Designing a minibinder against a DUF3301 protein

A tyrosine sits just beyond the last strand of this target, in a loop where both its ring and its backbone are available to a partner. The target is a DUF3301 domain-containing protein from Pseudomonadota, and the partner is a 77-residue minibinder.

Target sequence: MTLTSEIASLLLLAGVAWFWQQALRGKEIARSAGKRACDQAGVQFLDDTVELTRLRWRRDAAGGLRIYRHYRFEFAADGSHRFRGELALLGTKVQFVELEPYRLH

Starting binder: DDFDDFYKVFSEPIKKIIKEAAEKGALLRITIIYDNDDDGDDSVYIIIYVKKGDKYYYYYFYYYKKDGKKVVKVVYQ

Modelled complex:
Amino acid sequence: MTLTSEIASLLLLAGVAWFWQQALRGKEIARSAGKRACDQAGVQFLDDTVELTRLRWRRDAAGGLRIYRHYRFEFAADGSHRFRGELALLGTKVQFVELEPYRLH
Amino acid sequence: DDFDDFYKVFSEPIKKIIKEAAEKGALLRITIIYDNDDDGDDSVYIIIYVKKGDKYYYYYFYYYKKDGKKVVKVVYQ
């Protein structure tokens, strides 16, 4: 066996790069989904507030193993108070988006 | 893409409910649940919770696309 540490390192780096790329893609998808939900509700999505809060493995409808990512974000309902929302992705597919209780005035 | 167009077309009843709740100063909670995948039969379940004082209401919107059919259902509780 002549597998060198160089080959092992390249495979590890490729795996890390792929995982990091999926996380970046996930955050962009989460931001888009959060913004769309806020636009629908007539509230202001706060772009820089998206934060990954939980990471798990789950199976999709076809049984394929995917990364489940849960995000939290904030929005402004009347311009002065910030409220929280949350959403989850399974792979690249949005599972739900929720705007926590708020009031408009 | 089809889903976004579908969503736009049926968004007005949702906006009306939100506006009426806002006029009453009611508490709002909005949940959107996606049941989409695989076979192109995408659906969206939208739950609007409205609380005014000790009274609360749920509005349920169910949107889906199947072979070119679009369905919208609204349920109060």
């Amino acid at each position: 066996m002549t597998l060198t540490s160089e080959i092992a390192s390249l495979l590890l780096l490729a795996g890390v790069a792929w995982f990091w790329q999926q996380a970046l893609r996930g955050k962009e998808i989460a931001r888009s989904a959060g913004k769309r939900a806020c636009d629908q509700a007539g509230v202001q999505f706060l772009d820089d507030t998206v934060e990954l809060t939980r990471l798990r493995w789950r199976r999709d409808a076809a049984g394929g193993l995917r990364i489940y990512r849960h995000y939290r974000f904030e929005f402004a309902a009347d311009g002065s108070h910030r409220f929280r929302g949350e959403l989850a992705l399974l792979g690249t597919k949005v599972q739900f988006v929720e705007l926590e209780p708020y009031r408009l005035h | 893409d089809d889903f976004d167009d579908f969503y736009k077309v049926f968004s007005e009843p949702i906006k009306k409910i939100i506006k009426e709740a806002a006029e009453k100063g009611a508490l709002l909670r909005i949940t959107i649940i996606y049941d989409n995948d695989d076979d192109g039969d995408d659906s969206v379940y939208i739950i609007i919770y409205v609380k005014k004082g000790d009274k609360y209401y749920y509005y349920y919107f169910y949107y889906y696309k199947k072979d070119g059919k679009k369905v919208v259902k609204v349920v109060y509780q």

Structures and outcomes here are all computed, so each verdict comes from a prediction, not an experiment.

The binder's first strand pairs with the target's last strand and the loop after it. Binder Leu28, Ile30, Ile32 and Tyr34 make backbone hydrogen bonds with target Tyr102, Leu99, Val97 and Gln95, respectively. The binder's first helix meets target Arg36, Gln40 and Ala41. Each variant carries several binder replacements and is compared with the baseline, the best design so far.

What do D4P, R29M and D38E do to the starting design? The variant ranks far worse, with no reliable placement on the target. Binder Asp4 had formed a salt bridge with target Arg36, and binder Arg29 had rested against target Glu98 and Pro101. Losing both charges and putting proline in a helix are plausible causes, but they cannot be separated.

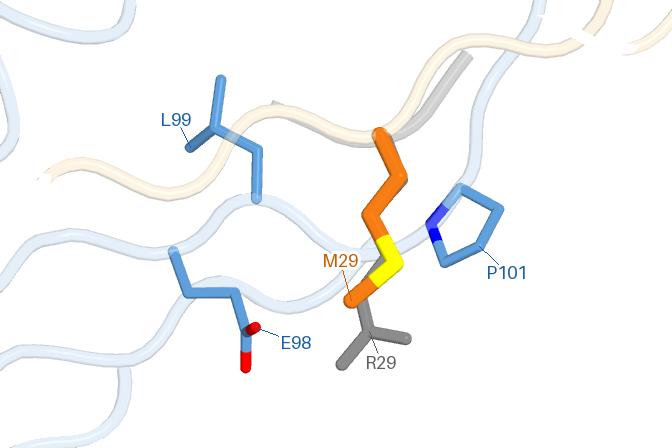
R29M, with the old side chain in gray, the new one in orange, and target Glu98, Leu99 and Pro101 in blue. Dashes in these pictures mark polar contacts in a single prediction; the text follows the consensus of the predictions, so the two can differ.

How do Y7V, R29K and I30T fare? They are predicted to impair binding. Binder Val7 still touches target Gln40, and Lys29 gains a salt bridge to target Glu98. However, the smaller, more polar Thr30 lets go of target Ala41 and Tyr102, and binder Leu28 loses its backbone bond to that tyrosine. This end of the strand pairing appears to loosen.

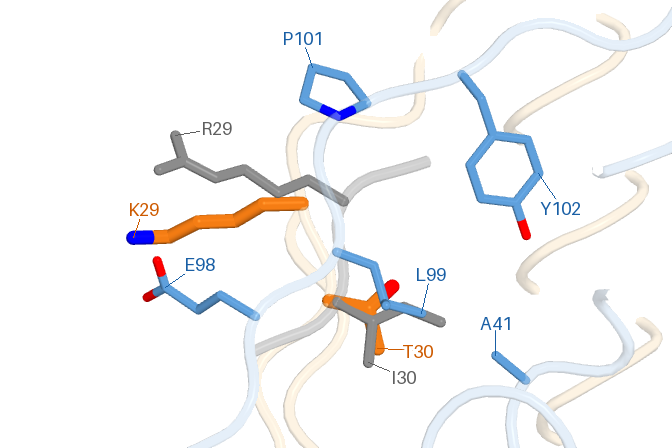
I30T and R29K beside target Ala41, Glu98, Leu99 and Tyr102.

What about D4I, I14Y and L27E? This variant ranks worse. Binder Leu27 had lain against target Pro101, Tyr102 and Arg103, whereas glutamate offers only a salt bridge to the arginine. Binder position 4 also loses its bridge to target Arg36. New packing between binder Tyr14 and target Gln40 apparently does not compensate.

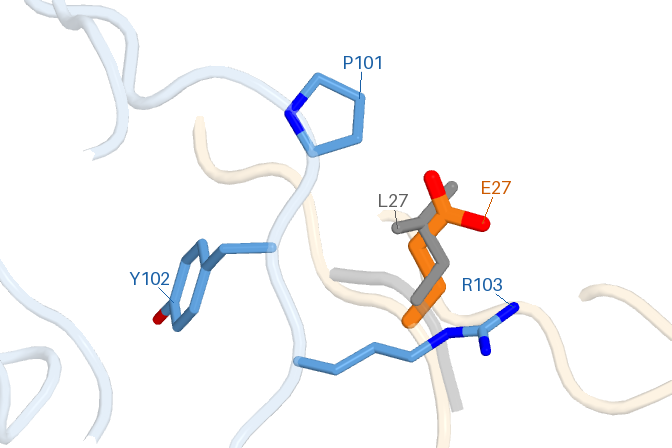
L27E with target Pro101, Tyr102 and Arg103.

What follows from D4A, R29Y and Y34S? Predicted binding is greatly impaired, and no dependable complex emerges. The charges facing target Arg36 and Glu98 are gone, as is the binder ring that covered target Val94 and Gln95. Any of these losses could matter.

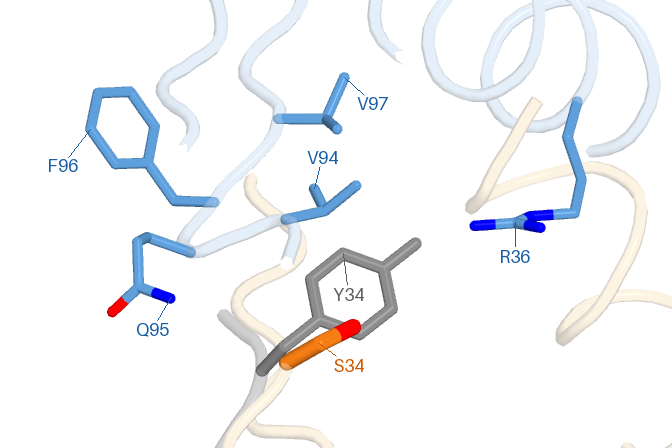
Y34S laid onto the earlier pose, near target Val94, Gln95, Phe96 and Val97.

Where do A26K, N36D and D37G lead? The variant ranks far worse, and its position on the target becomes uncertain. Binder Ala26 had only grazed target Tyr102 and Arg103, and binder Asn36 and Asp37 had only grazed target Lys93. Such light contacts do not explain the drop.

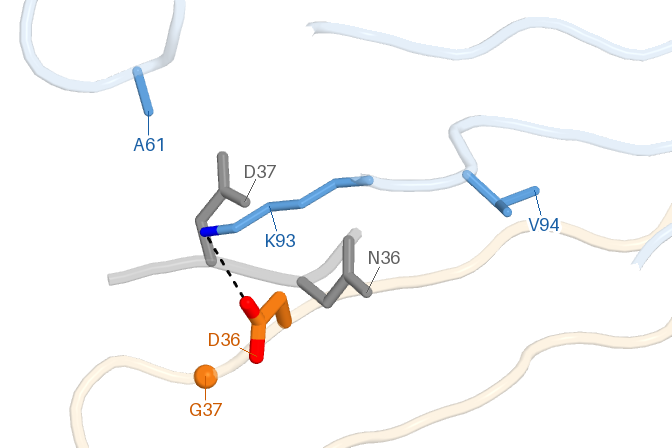
N36D and D37G near target Ala61, Lys93 and Val94.

How does the design take Y7V, L28I and K65R? It ranks worse. Binder Ile28 keeps leucine's backbone bond and packing with target Tyr102, and binder position 65 stays off the interface. The visible difference is that Val7 scarcely reaches target Gln40, where tyrosine had packed, which may be the cost in this setting.

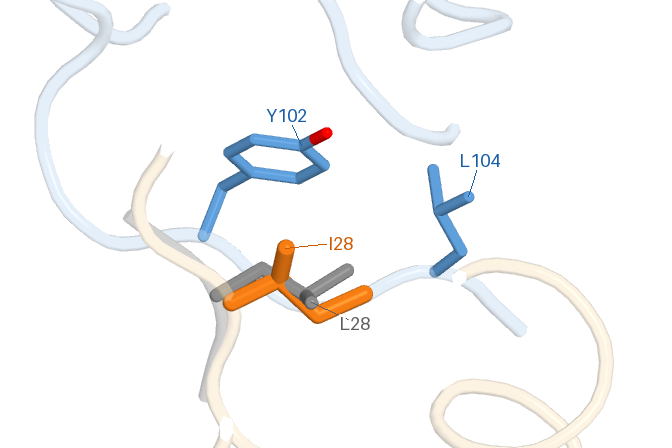
L28I beside target Tyr102 and Leu104.

What happens with K15L, L27V and D37Y? The ranking hardly moves, so the starting design remains the baseline. The shorter binder Val27 holds target Pro101 but gives up Tyr102 and Arg103, while binder Leu15 only brushes the target helix. A new salt bridge from binder Asp38 to target Lys93 may offset the lost packing.

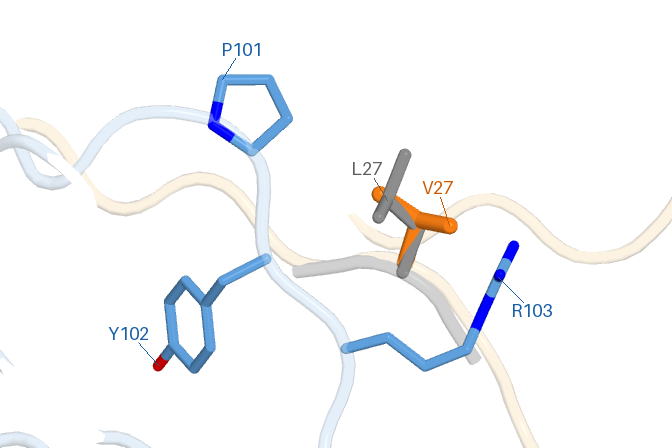
L27V with target Pro101, Tyr102 and Arg103.

What comes of G25D, L28I and R29K? They are predicted to improve binding, and all three enter the baseline. In the binder loop, Asp25 makes a backbone hydrogen bond with target Arg103, which glycine had hardly reached. Binder Ile28 preserves the contacts with target Tyr102, and Lys29 keeps arginine's packing while adding a salt bridge to target Glu98. The new polar links may outweigh the packing that binder Ile30 loses. Both strand replacements appeared earlier in variants that ranked worse, so a group's result need not describe each member.

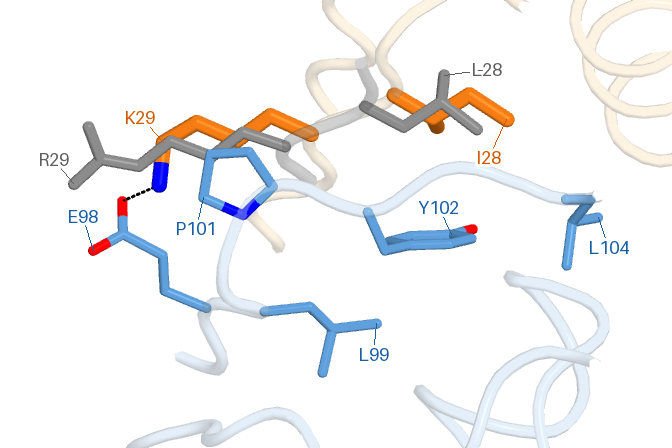
L28I and R29K with target Glu98, Pro101, Tyr102 and Leu104.

How do D25Y and N36D compare with this baseline? They rank far worse. Binder Tyr25 loses the hydrogen bond to target Arg103, and Asp36 only skims target Lys93, against which asparagine had packed. Placing an acid near a lysine does not guarantee a salt bridge.

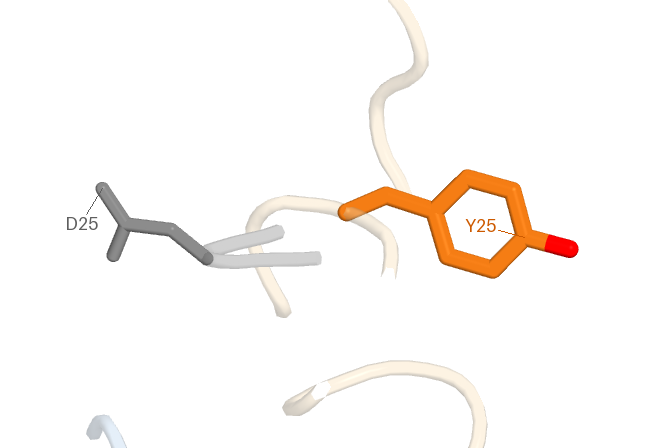
D25Y, with the old binder laid onto the new pose.

What is the effect of D2I and K70V? Predicted binding is essentially unchanged, and the variant is set aside. Neither binder position, one in the first helix and one in the fourth strand, has a lasting target contact before or after.

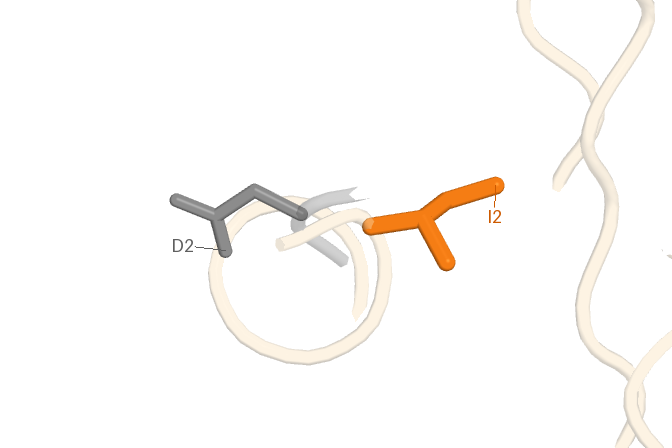
D2I, with the old binder laid onto the new pose.

How do L27T, T31D and Y34S turn out? The variant ranks far worse, with no trustworthy binding arrangement. Binder Thr31 had hydrogen-bonded to target Glu98, and aspartate there might repel that acid. The other two replacements shrink side chains that packed near opposite ends of the binder strand. Both variants containing Y34S fare badly, though neither isolates it.

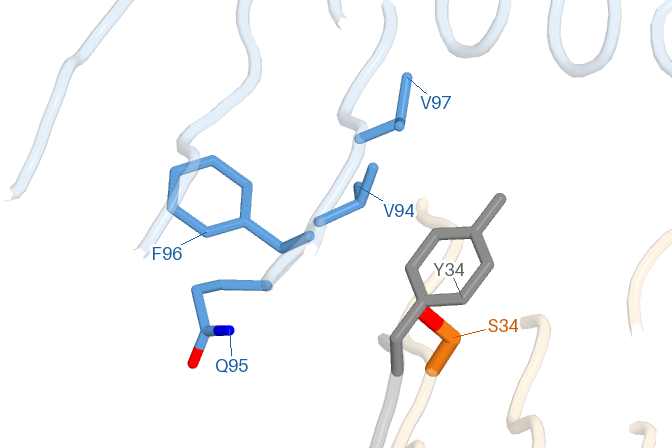
Y34S laid onto the earlier pose, beside target Val94, Gln95, Phe96 and Val97.

What do Y7V, I46M and D67N bring? This variant ranks better and becomes the baseline. Binder Tyr7 had contacted target Arg36 and Gln40. Valine keeps only the packing on that glutamine, which binder Phe3 now also leans against and binder Met46 lightly touches. Binder Asn67 makes no lasting contact. Since Y7V also featured in two variants that ranked worse, any benefit probably depends on its surroundings.

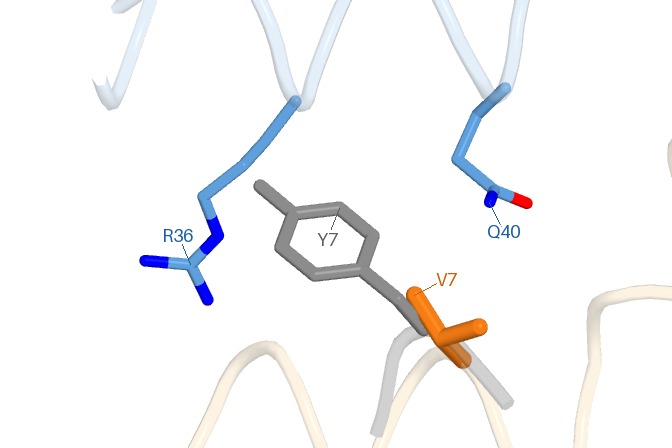
Y7V with target Arg36 and Gln40.

What happens when D2I is paired with N36E? Binding is predicted to improve, and both are carried forward. Binder Asn36 had packed against target Lys93 and hydrogen-bonded to the backbone of target Val94. Glutamate instead forms a salt bridge with the lysine, perhaps because it reaches one carbon farther than aspartate. Binder Ile2 has no lasting contact and was part of a neutral variant earlier, which points toward N36E without isolating it.

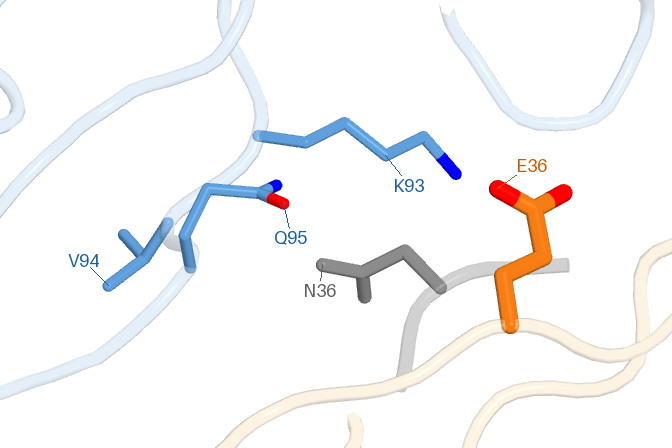
N36E beside target Lys93, Val94 and Gln95.

And S11G with K70V? The variant ranks about level with the baseline, which stays. Binder position 11 is at the fringe of target Gln40 as either serine or glycine, and binder position 70 remains out of contact.

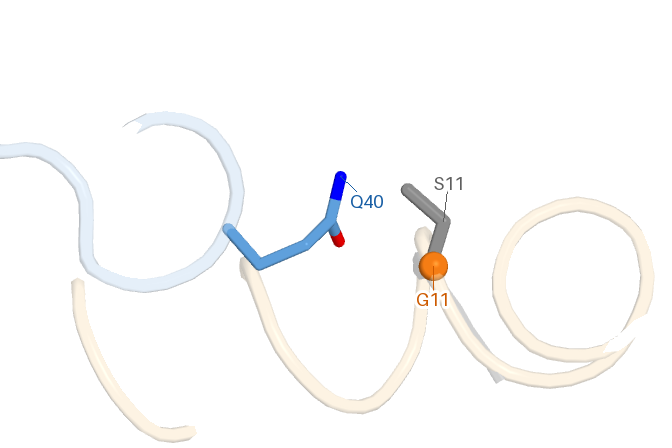
S11G near target Gln40.

How does the baseline respond to I18N, D25N and D42P? Predicted binding is impaired. Binder Asn18 trades isoleucine's nonpolar packing on target Ala41 for a hydrogen bond to its backbone and contact with target Leu104. Binder Asn25 retains aspartate's bonds to target Arg103 and His105. Proline may disturb the binder's second strand, and binder Asp4 loses its bridge to target Arg36, leaving several possible causes.

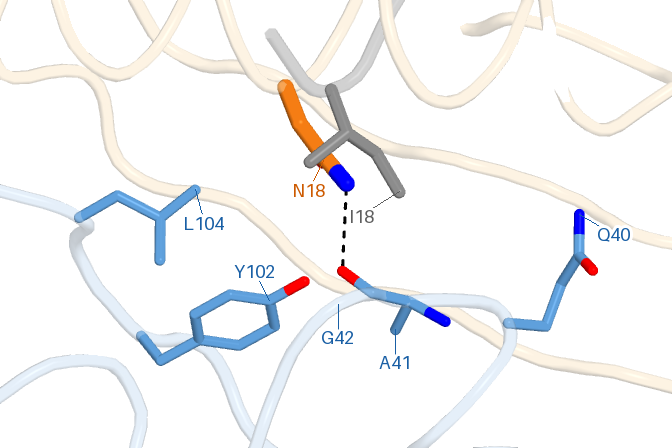
I18N among target Gln40, Ala41, Tyr102 and Leu104.

Where do F3Q, A22D and K29L land? They rank far worse, despite new hydrogen bonds from binder Gln3 to target Arg36 and from binder Asp22 to target His105. Binder Leu29 cannot form the salt bridge to target Glu98, and the packing of binder Phe3 on target Gln40 is gone. Added hydrogen bonds may not repay those losses, since polar groups must shed water to make them.

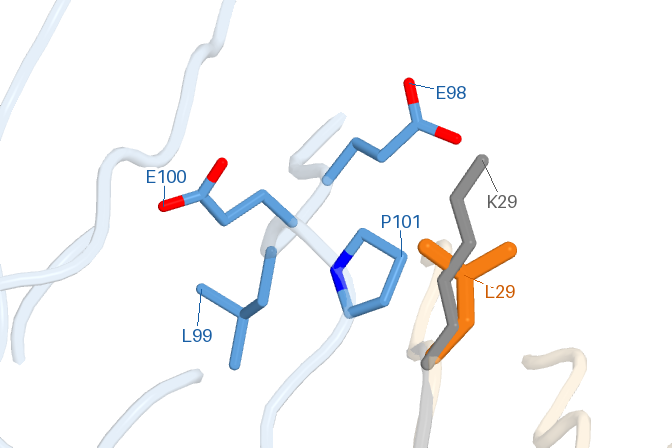
K29L with target Glu98, Leu99, Glu100 and Pro101.

What results from V7T, D25W and Y34I? The variant ranks worse. Binder Thr7 swaps packing for a hydrogen bond at target Gln40, while Trp25 does the reverse at target His105. Binder Ile34 keeps the backbone bond to target Gln95 but no longer packs against it. Target Lys93 also switches partners, from binder Glu36 to Asp38, so no single change can be blamed.

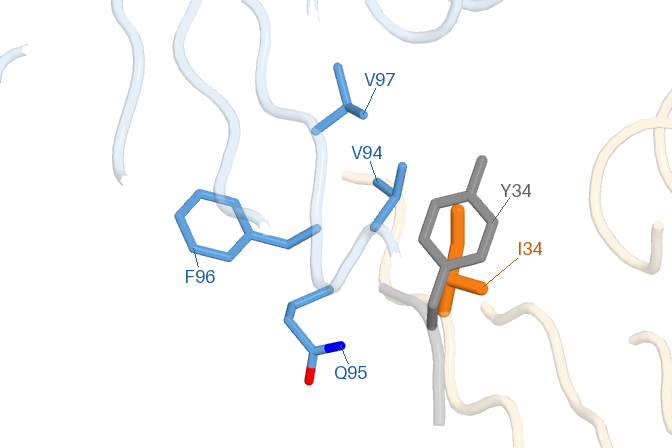
Y34I beside target Val94, Gln95, Phe96 and Val97.

The best design carries D2I, Y7V, G25D, L28I, R29K, N36E, I46M and D67N. It ranks far better than the start, and its interface is predicted with confidence.

Final binder: DIFDDFVKVFSEPIKKIIKEAAEKDALIKITIIYDEDDDGDDSVYMIIYVKKGDKYYYYYFYYYKKNGKKVVKVVYQ

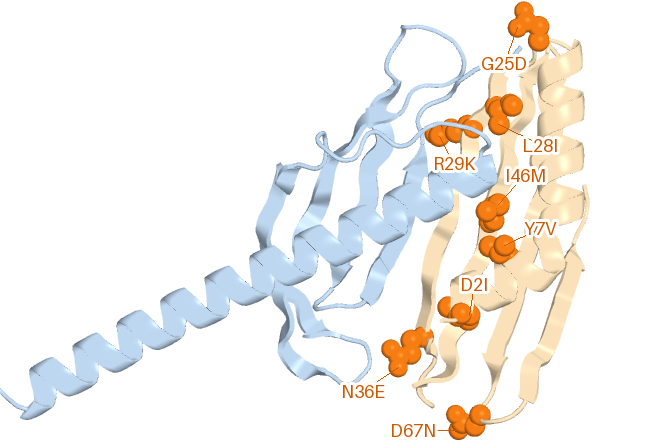
The final complex, with the target in pale blue, the binder in pale orange, and side chains that differ from the start as orange spheres.

The predictions favor a binder strand that pairs with the target backbone from Gln95 to Tyr102 and covers it with mostly nonpolar side chains: binder Leu27, Ile28, Ile30, Ile32 and Tyr34. Valine appears tolerable at position 27. Around that strand they favor well-placed polar partners, with binder Lys29 and Thr31 at target Glu98, binder Glu36 at target Lys93, and binder Asp25 at target Arg103 and His105. On the helical side, binder Asp1 and Asp4 pair with target Arg36, binder Phe3 and Val7 cover target Gln40, and binder Ile18 and Ala22 rest on target Ala41 and Leu104.

The warnings are tentative, because the replacements came in groups. The predictions disfavor binders that lose the acid at position 4 or the positive charge at 29, give up the ring at 34, put polar residues at 18, 27 or 30, place a bulky aromatic at 25, or use aspartate at 31 or 36.